# Fitting a helical minibinder to a DUF559 domain-containing protein

The site on this Actinomycetes protein poses a problem of mixed chemistry. Greasy side chains from several helices lie beside charged glutamates and an exposed stretch of strand backbone. A binder has to cover the nonpolar surface without leaving polar groups buried and unpaired. The structures and binding changes described here are the predictions of a computational model, not experimental observations.

Target sequence: MGAGRRGVVLHAPAIVTTFSQARTWSISGIPVVDPISAVFLCAESLSHNEAVIMLDALVTTATNYPELMRRLPNTRADIEQHLRRWGRFPGCGTIRTALPFVRERVESPKETETRLAIVDAGLPEPSVQHEVFEHGRLIARVDLAYPALKIAIEYEGDGHRTNKKQWRIDIQRQRDLEARGWIVIRLTERDLHAGAKSLVASIRSAIATQSARPATAPAR

Starting binder, 85 residues: MEIVYILMEFVNALQIAIALANEDGDEEGANEILEAFLPYALKKIRENSDGDDDDDDVKENEKRIKKLVKKAKKLIKDIAKKKKK

Computed backbone of the complex, before any changes:
């Protein structure tokens, strides 16, 4: 009856699905190893950007980060406590160096990658998931922003290109922001692949434009 | 950036494998999870190649994933040994 059951091997996507349902799967009623420890075990093989991405994913409160399957987030304090308990281990320096760059509420690895590319270029760090309000009403939530300059930076995933209704929503959203004085910079995976040079140039141009704007421009 | 998604999936597989080894001493079950992960990950790495100048990157990412799985298997063995004591 029991012992041979453990040998059932699921395809890798099924493994991810099974783990996301681990609470229902319950390995003999015992919780699985915590995700911070699992990331630490990979730390030696992570680049700096990969470490920041993984740590952002651990602490995000976002409910729409598909790879996390909506489990409860960890905190920065949880990661720091794990570092104290683990002491020295292969890759611990990578984790410690990445931790100051970790931000909450990130909704995808691409947002982290974009943020790091901007910072690596010497530009000011943008705000993550900034909410734009008008008269108490939410107008938009943008991936990355310079709110004081009204610059929004949006990563475009493949799903947006294949859904006509989503495309219309995206266009209206951009028009709403632009009507309120925002510059909206949109980027794709290709922009990140090339070392983000085009993105950085676009941001520098937007900063120059918005810094030169007269104070009498509508502040929306 | 596809490699970071594969690394996230490896973390999930590792969590399960360690739990099996730590709770039941089930080295065989833990290894089966890691062995199922490996061909899936290698396939995804190859699928993301443009087939152009990416050959060195693909080989490097394949090497990284194989090394992680090998390291995880050693850890699983050590965990299962301690369970026997």

The starting binder lays helix 1 across the site, with helix 3 alongside. Each variant is compared with the reference, the best design up to that point.

## 1. Asp52Leu

With Asp52Leu, predicted affinity increases. Asp52, in a binder loop, has no lasting contact with the target. Leucine lies against target Glu189 and His193, and its backbone hydrogen-bonds to His193. Replacing a carboxylate with hydrocarbon plausibly lets the loop settle beside an acidic residue.

The binder also repositions: its Ile16 reaches target Leu68, while its own Leu68 leaves target Cys42. The new arrangement even tolerates binder Asp50 near the like charge of target Glu189. This variant becomes the reference.

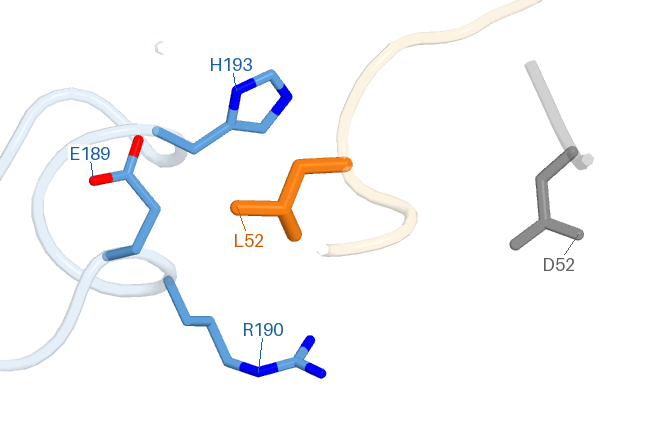
Asp52Leu near target Glu189, Arg190 and His193, with the old binder laid onto the new pose; in the close-ups the old side chain is gray, the new one orange and the target's residues blue. Each close-up shows one of several predicted models, with close polar atoms joined by dashes; the discussion ignores those that don't recur across predictions.

## 2. Ile18Trp

The Ile18Trp variant is predicted to bind worse. Ile18, on binder helix 1, touches target Phe19 and Val33. Tryptophan keeps both and adds Val32, but binder Gln15 loses target Ala38 and binder Leu75 loses target Leu41. The bulky indole may disturb the fit of its neighbors, a cost that new contacts elsewhere on helix 1 apparently do not repay.

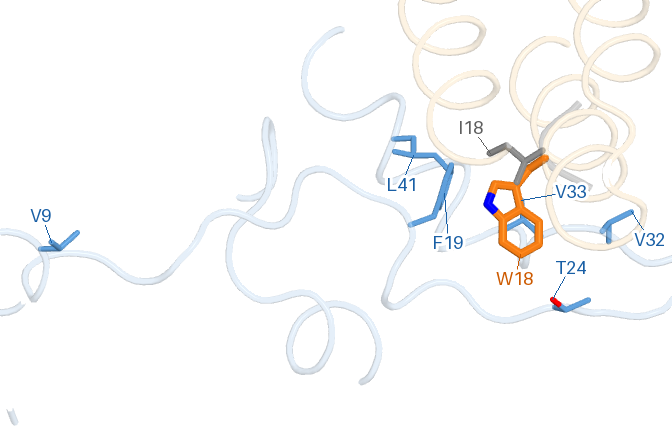
Ile18Trp among target Phe19, Val32, Val33 and Leu41.

## 3. Gln15Leu

Gln15Leu is expected to hurt binding. From helix 1, Gln15 hydrogen-bonds to the backbone of target Val33 and rests against Val33, Pro35, Ala38 and Leu68. Leucine retains the last three, but its side chain cannot form a hydrogen bond. The binder shifts, and its Ala19 loses target Val32. The amide probably fixes the helix against the strand in a way that hydrocarbon alone cannot.

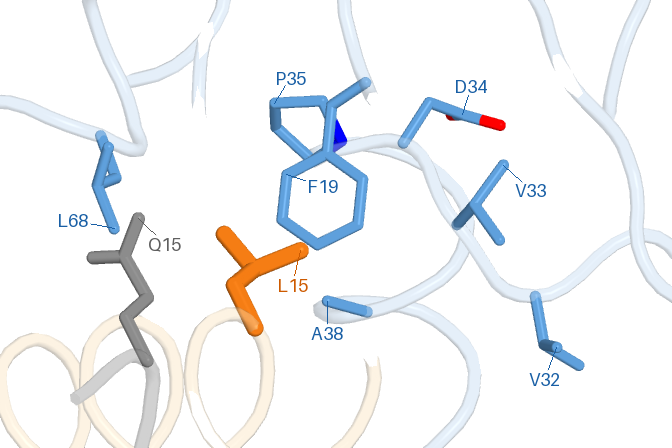
Gln15Leu beside target Val33, Pro35, Ala38 and Leu68.

## 4. Asn12Phe

Asn12Phe is expected to give a weaker binder. Asn12, also on helix 1, lies against target Leu68, whereas phenylalanine finds no stable partner. Binder Ile16 loses target Leu68 too, and binder Met8 loses target Pro109. Although a nearby leucine might seem to invite an aromatic ring, this one appears to fit the target loop less well than the small amide.

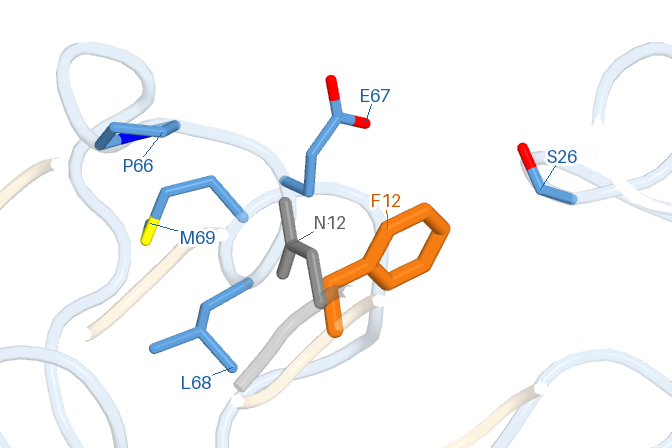
Asn12Phe near the target stretch from Pro66 to Met69.

## 5. Ala19Glu

Predicted affinity decreases with Ala19Glu. The methyl group of Ala19, on helix 1, touches target Val32, while glutamate holds no contact. The binder moves, and although its Asn12 gains a hydrogen bond to target Arg71, its Met8 and Val11 lose target Met69 and its Ile16 loses target Leu68. A long, charged side chain is probably hard to accommodate so near a nonpolar strand.

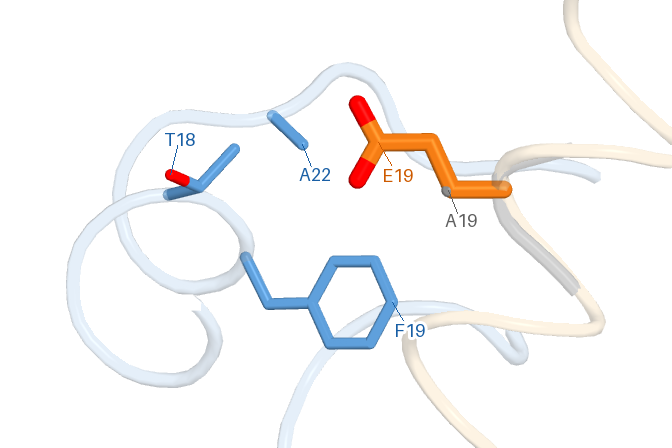
Ala19Glu near target Thr18, Phe19 and Ala22, with the old binder laid onto the new pose.

## 6. Met8Val

Met8Val is predicted to bind far worse. Met8 extends from helix 1 into a largely hydrophobic pocket formed by target Ile53, Met54, Tyr65, Pro66, Met69 and Pro109. With valine, the binder cannot be placed reliably, so there are no new contacts to interpret. The likely explanation is that a short side chain cannot fill the space reached by the long, flexible methionine.

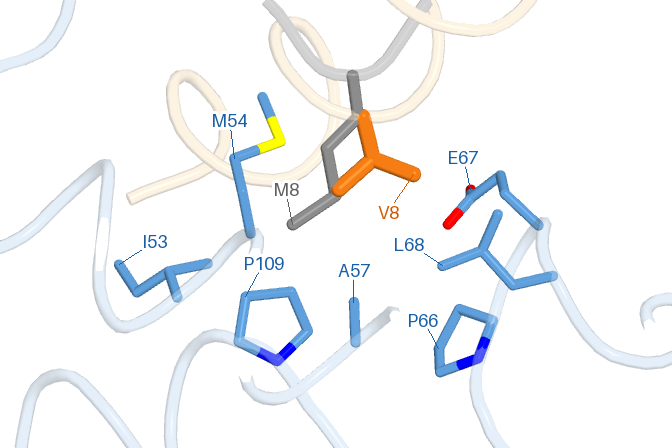
Met8Val with target Ile53, Met54, Pro66 and Pro109.

## 7. Glu9Leu

The Glu9Leu variant is expected to be a weaker binder. Glutamate and leucine at this helix 1 position both touch target Pro66, so the extra hydrophobicity brings no new partner. The binder settles differently, with its Val11 exchanging target Met69 for Met54. These small differences do not clearly explain the result.

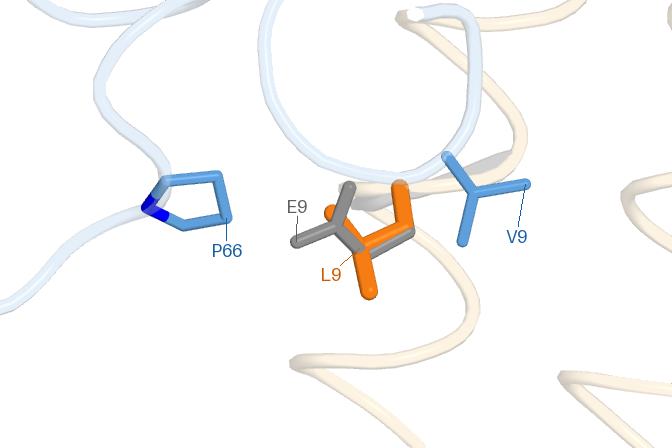
Glu9Leu near target Pro66 and Val9, with the old binder laid onto the new pose.

## 8. Tyr5Ser

With Tyr5Ser, the design is predicted to bind worse. Tyr5, near the start of helix 1, rests on target Pro109, and serine instead hydrogen-bonds to target Glu67. The binder shifts, separating its Met8 from target Pro66, its Val11 from target Met69 and its Asn12 from target Leu68. The cost may lie in this wider rearrangement, though the contacts do not single out a cause.

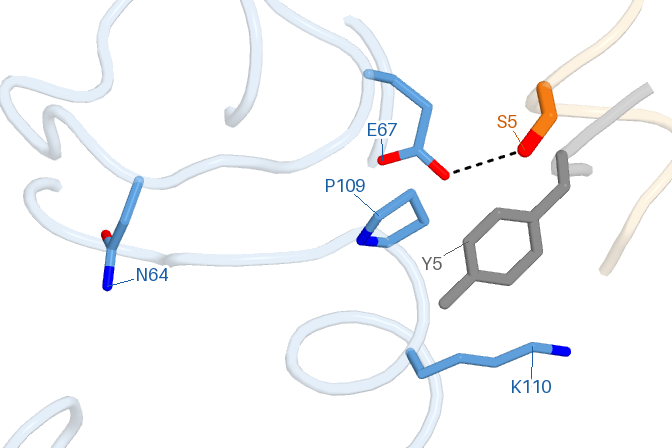
Tyr5Ser near target Asn64, Glu67, Pro109 and Lys110.

## 9. Met8Pro

Met8Pro is expected to hurt binding severely. Methionine's reach from target Ile53 and Met54 across to Pro109 gives way to a compact ring, and no trustworthy bound arrangement emerges. Like valine, proline is probably too short for the pocket. It also lacks the backbone NH needed for regular helical hydrogen bonding, so it may distort helix 1.

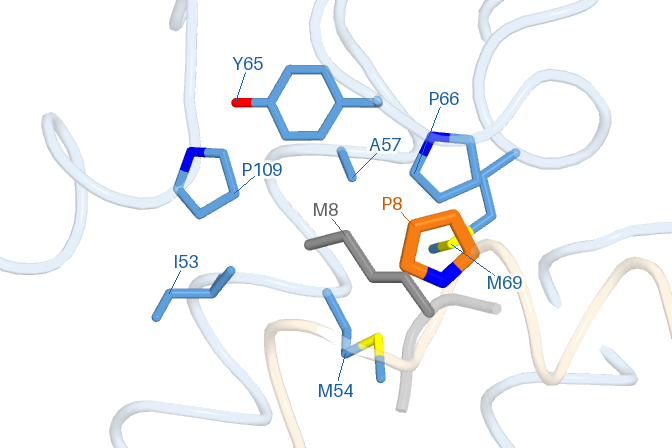
Met8Pro among target Ile53, Met54, Tyr65, Met69 and Pro109, with the variant laid onto the earlier design's pose.

## 10. Leu7Val

Leu7Val decreases predicted affinity. Leu7, on helix 1, spans target Glu50 and Met54, but the shorter valine reaches only Met54. Next to it, binder Met8 loses target Pro66 and Met69, and binder Val11 also loses Met69. Leucine's length seems to help seat this part of the helix, and valine's lower helix propensity may add to the cost.

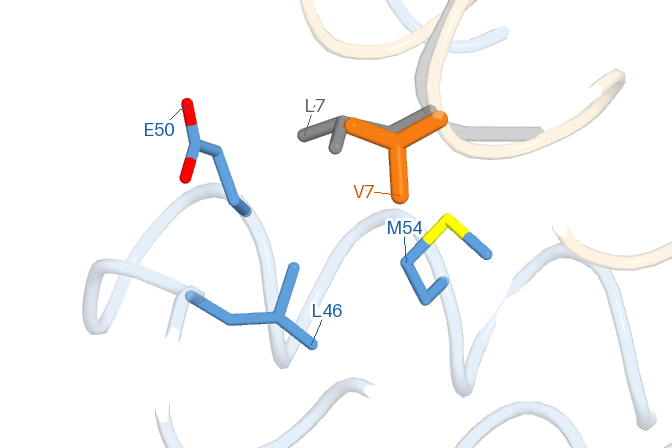
Leu7Val beside target Leu46, Glu50 and Met54.

## 11. Ala19Gly

The Ala19Gly variant is expected to be a stronger binder. Alanine sits against target Val32, whereas glycine only grazes Pro31, Val32 and Val33. The gains appear farther along helix 1, where binder Leu20 meets target Pro31 and binder Glu23 meets target Thr24, although binder Gln15 loses target Ala38.

Removing the methyl group may let the helix approach the strands more closely. A shortage of room would also account for the result with glutamate. This variant, carrying Asp52Leu+Ala19Gly, becomes the reference.

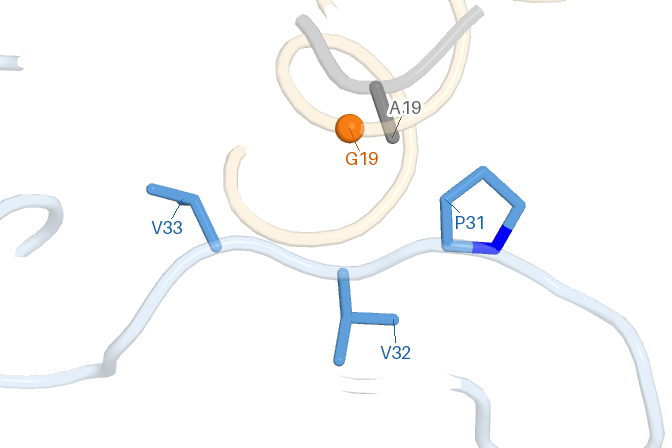
Ala19Gly facing target Pro31, Val32 and Val33.

## 12. Tyr5Asp

Tyr5Asp leaves predicted affinity about the same. Aspartate only brushes target Pro109, where tyrosine makes a fuller contact, and binder Met8 loses target Pro66. Meanwhile binder Val11 gains target Leu68, and binder Asn12 touches target Met69 and hydrogen-bonds to the backbone of Glu67. These gains may offset the losses, and the aromatic ring appears dispensable here. Tyr5 stays in the reference.

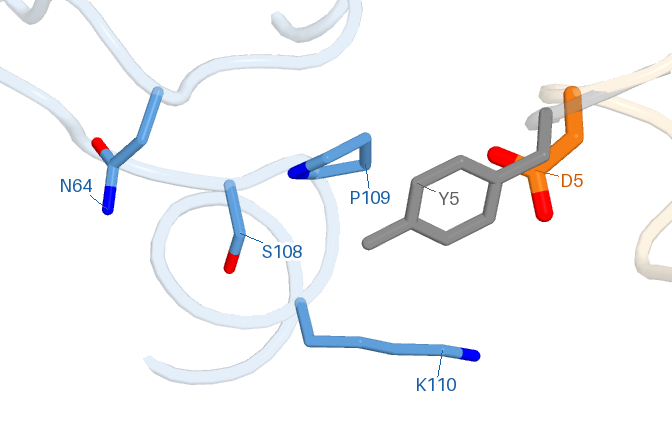
Tyr5Asp near target Asn64, Ser108, Pro109 and Lys110.

## 13. Leu75Gly

Leu75Gly is predicted to bind worse. Leu75, on helix 3, covers target Ile15 and Leu41. Glycine keeps neither contact, and binder Lys82 also comes away from target Val16. Unlike at position 19, removing the side chain here appears mainly to uncover a hydrophobic patch, and glycine's flexibility may loosen the helix as well.

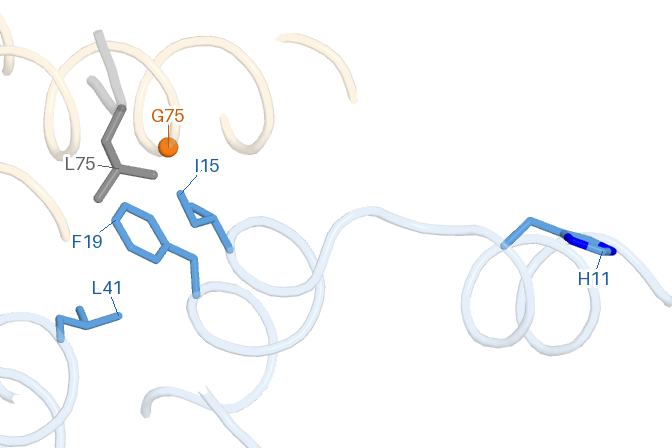
Leu75Gly beside target His11, Ile15, Phe19 and Leu41.

## 14. Tyr5Arg

With Tyr5Arg, predicted affinity is essentially unchanged. Arginine trades the contact with target Pro109 for a salt bridge to target Glu67. As with aspartate, binder Met8 loses target Pro66, binder Val11 gains target Leu68, and binder Asn12 bonds to the Glu67 backbone.

Since opposite charges fare alike, charge seems to matter little at position 5. The serine variant, made on the earlier reference, may have suffered from its accompanying shift more than from losing the ring. The change is not kept.

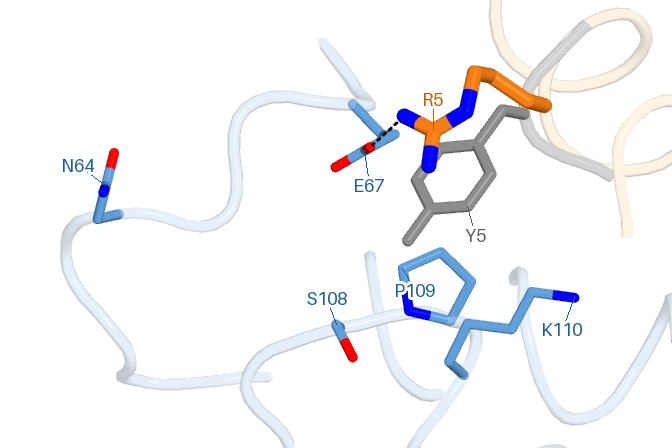
Tyr5Arg near target Asn64, Glu67, Pro109 and Lys110.

## 15. Ile79Thr

Ile79Thr is predicted to bind about as well as the reference. Ile79, on helix 3, has no persistent target contact, and threonine only skims target Val8 and Leu10. Binder Asn22 gains target Val8, while binder Ile18 loses target Phe19 and binder Lys82 loses target Val16. This peripheral position seems to tolerate a smaller, more polar residue without profiting from it, and isoleucine remains.

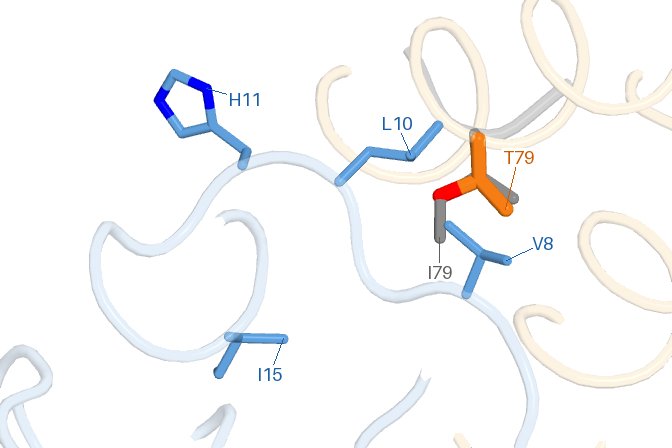
Ile79Thr near target Val8, Leu10, His11 and Ile15.

## 16. Val4Thr

Val4Thr is expected neither to help nor to hurt appreciably. Both residues touch target Ile53 from the start of helix 1, and the other contacts are unaffected. Threonine has nearly the same branched shape as valine, which suggests that shape matters more here than a fully nonpolar surface. The reference keeps valine.

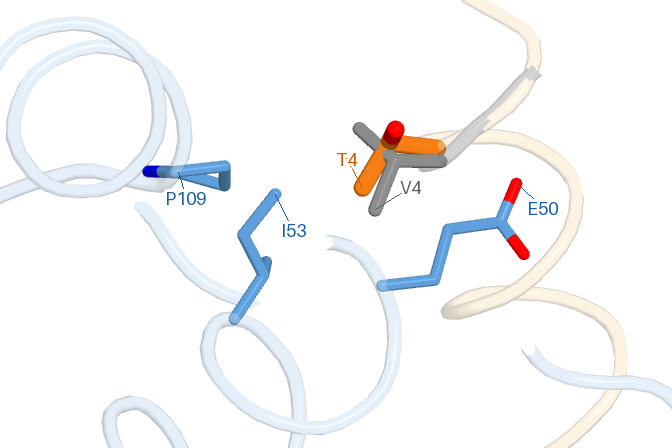
Val4Thr beside target Glu50, Ile53 and Pro109.

## 17. Lys74Arg

Predicted affinity holds about level with Lys74Arg. Neither side chain at this helix 3 position engages the target, and the only contact lost is between binder Lys82 and target Val16. Exchanging one positive residue for another away from the interface offers little to gain, and lysine stays.

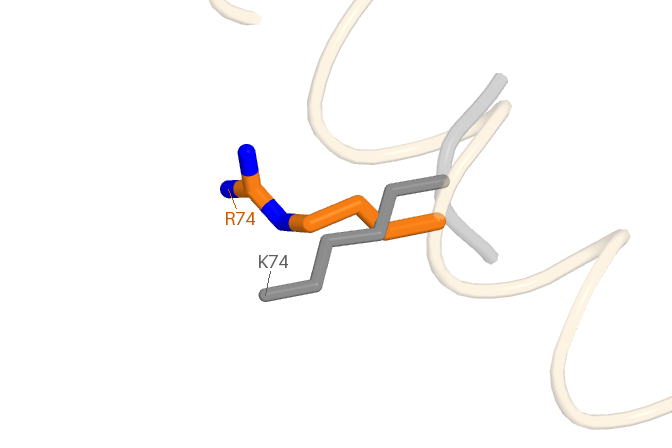
Lys74Arg, with no target residue close enough to be drawn.

## 18. Leu68Phe

Leu68Phe makes no clear difference to predicted binding. Binder Leu68, on helix 3, touches target Ser45, and phenylalanine extends that contact to Cys42. Binder Lys71 also gains a hydrogen bond to Ser45, and binder Asn22 meets target Phe19. The ring evidently fits, but the contacts do not explain why these additions bring no benefit. The change is not carried forward.

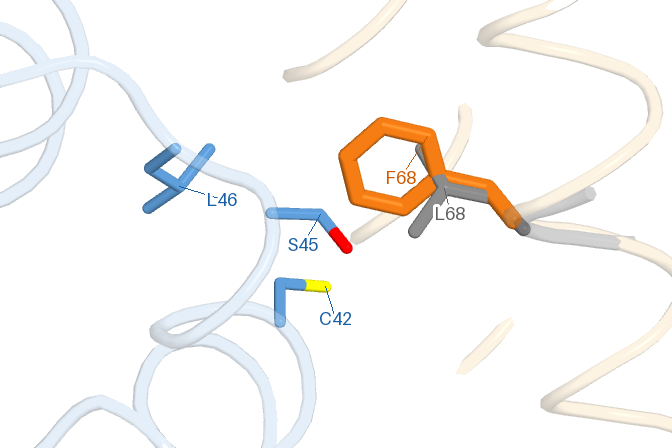
Leu68Phe against target Cys42, Ser45 and Leu46.

## The resulting design

The best design overall carries Asp52Leu+Ala19Gly. It is predicted to bind far better than the starting binder, and its interface is modelled with confidence.

Final sequence: MEIVYILMEFVNALQIAIGLANEDGDEEGANEILEAFLPYALKKIRENSDGLDDDDDVKENEKRIKKLVKKAKKLIKDIAKKKKK

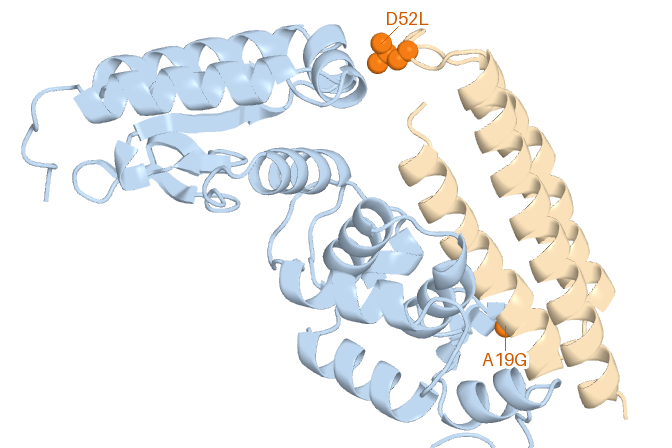
The whole final complex, with the target pale blue, the binder pale orange and the side chains that differ from the start shown as orange spheres.

## What the predictions favor at this site

The predictions favor an interface built on binder helix 1. Its most sensitive tested position is 8, where a long, flexible methionine fills the pocket around target Met54, Tyr65, Pro66, Met69 and Pro109. Leucine at 7 and valine at 11 flank it. Small, polar Asn12 suits the target loop at Leu68, Gln15 supplies a hydrogen bond to the backbone of target Val33, and medium-sized Ile18 fits against target Phe19. At position 19, glycine is preferred, probably because it leaves room for the target strand.

Beyond that helix, the favored residues are a loop leucine at 52, against target Glu189, Arg190 and His193, and a helix 3 leucine at 75, over target Ile15 and Leu41. Binder Arg64 and Lys71 form salt bridges with target Glu50 and Glu44, though their contribution is untested. Positions 4, 68, 74 and 79 each tolerate the one substitution tried, and position 5 accepts either charge.

The predictions argue against shortening the hydrophobic side chains at 7, 8 or 75, and against serine at 5, large aromatics at 12 or 18, leucine at 9 or 15, and acidic residues at 19 or 52. Extra bulk or hydrophobicity is not favored for its own sake: a side chain has to suit the space and the polar groups it faces while leaving its neighbors well seated.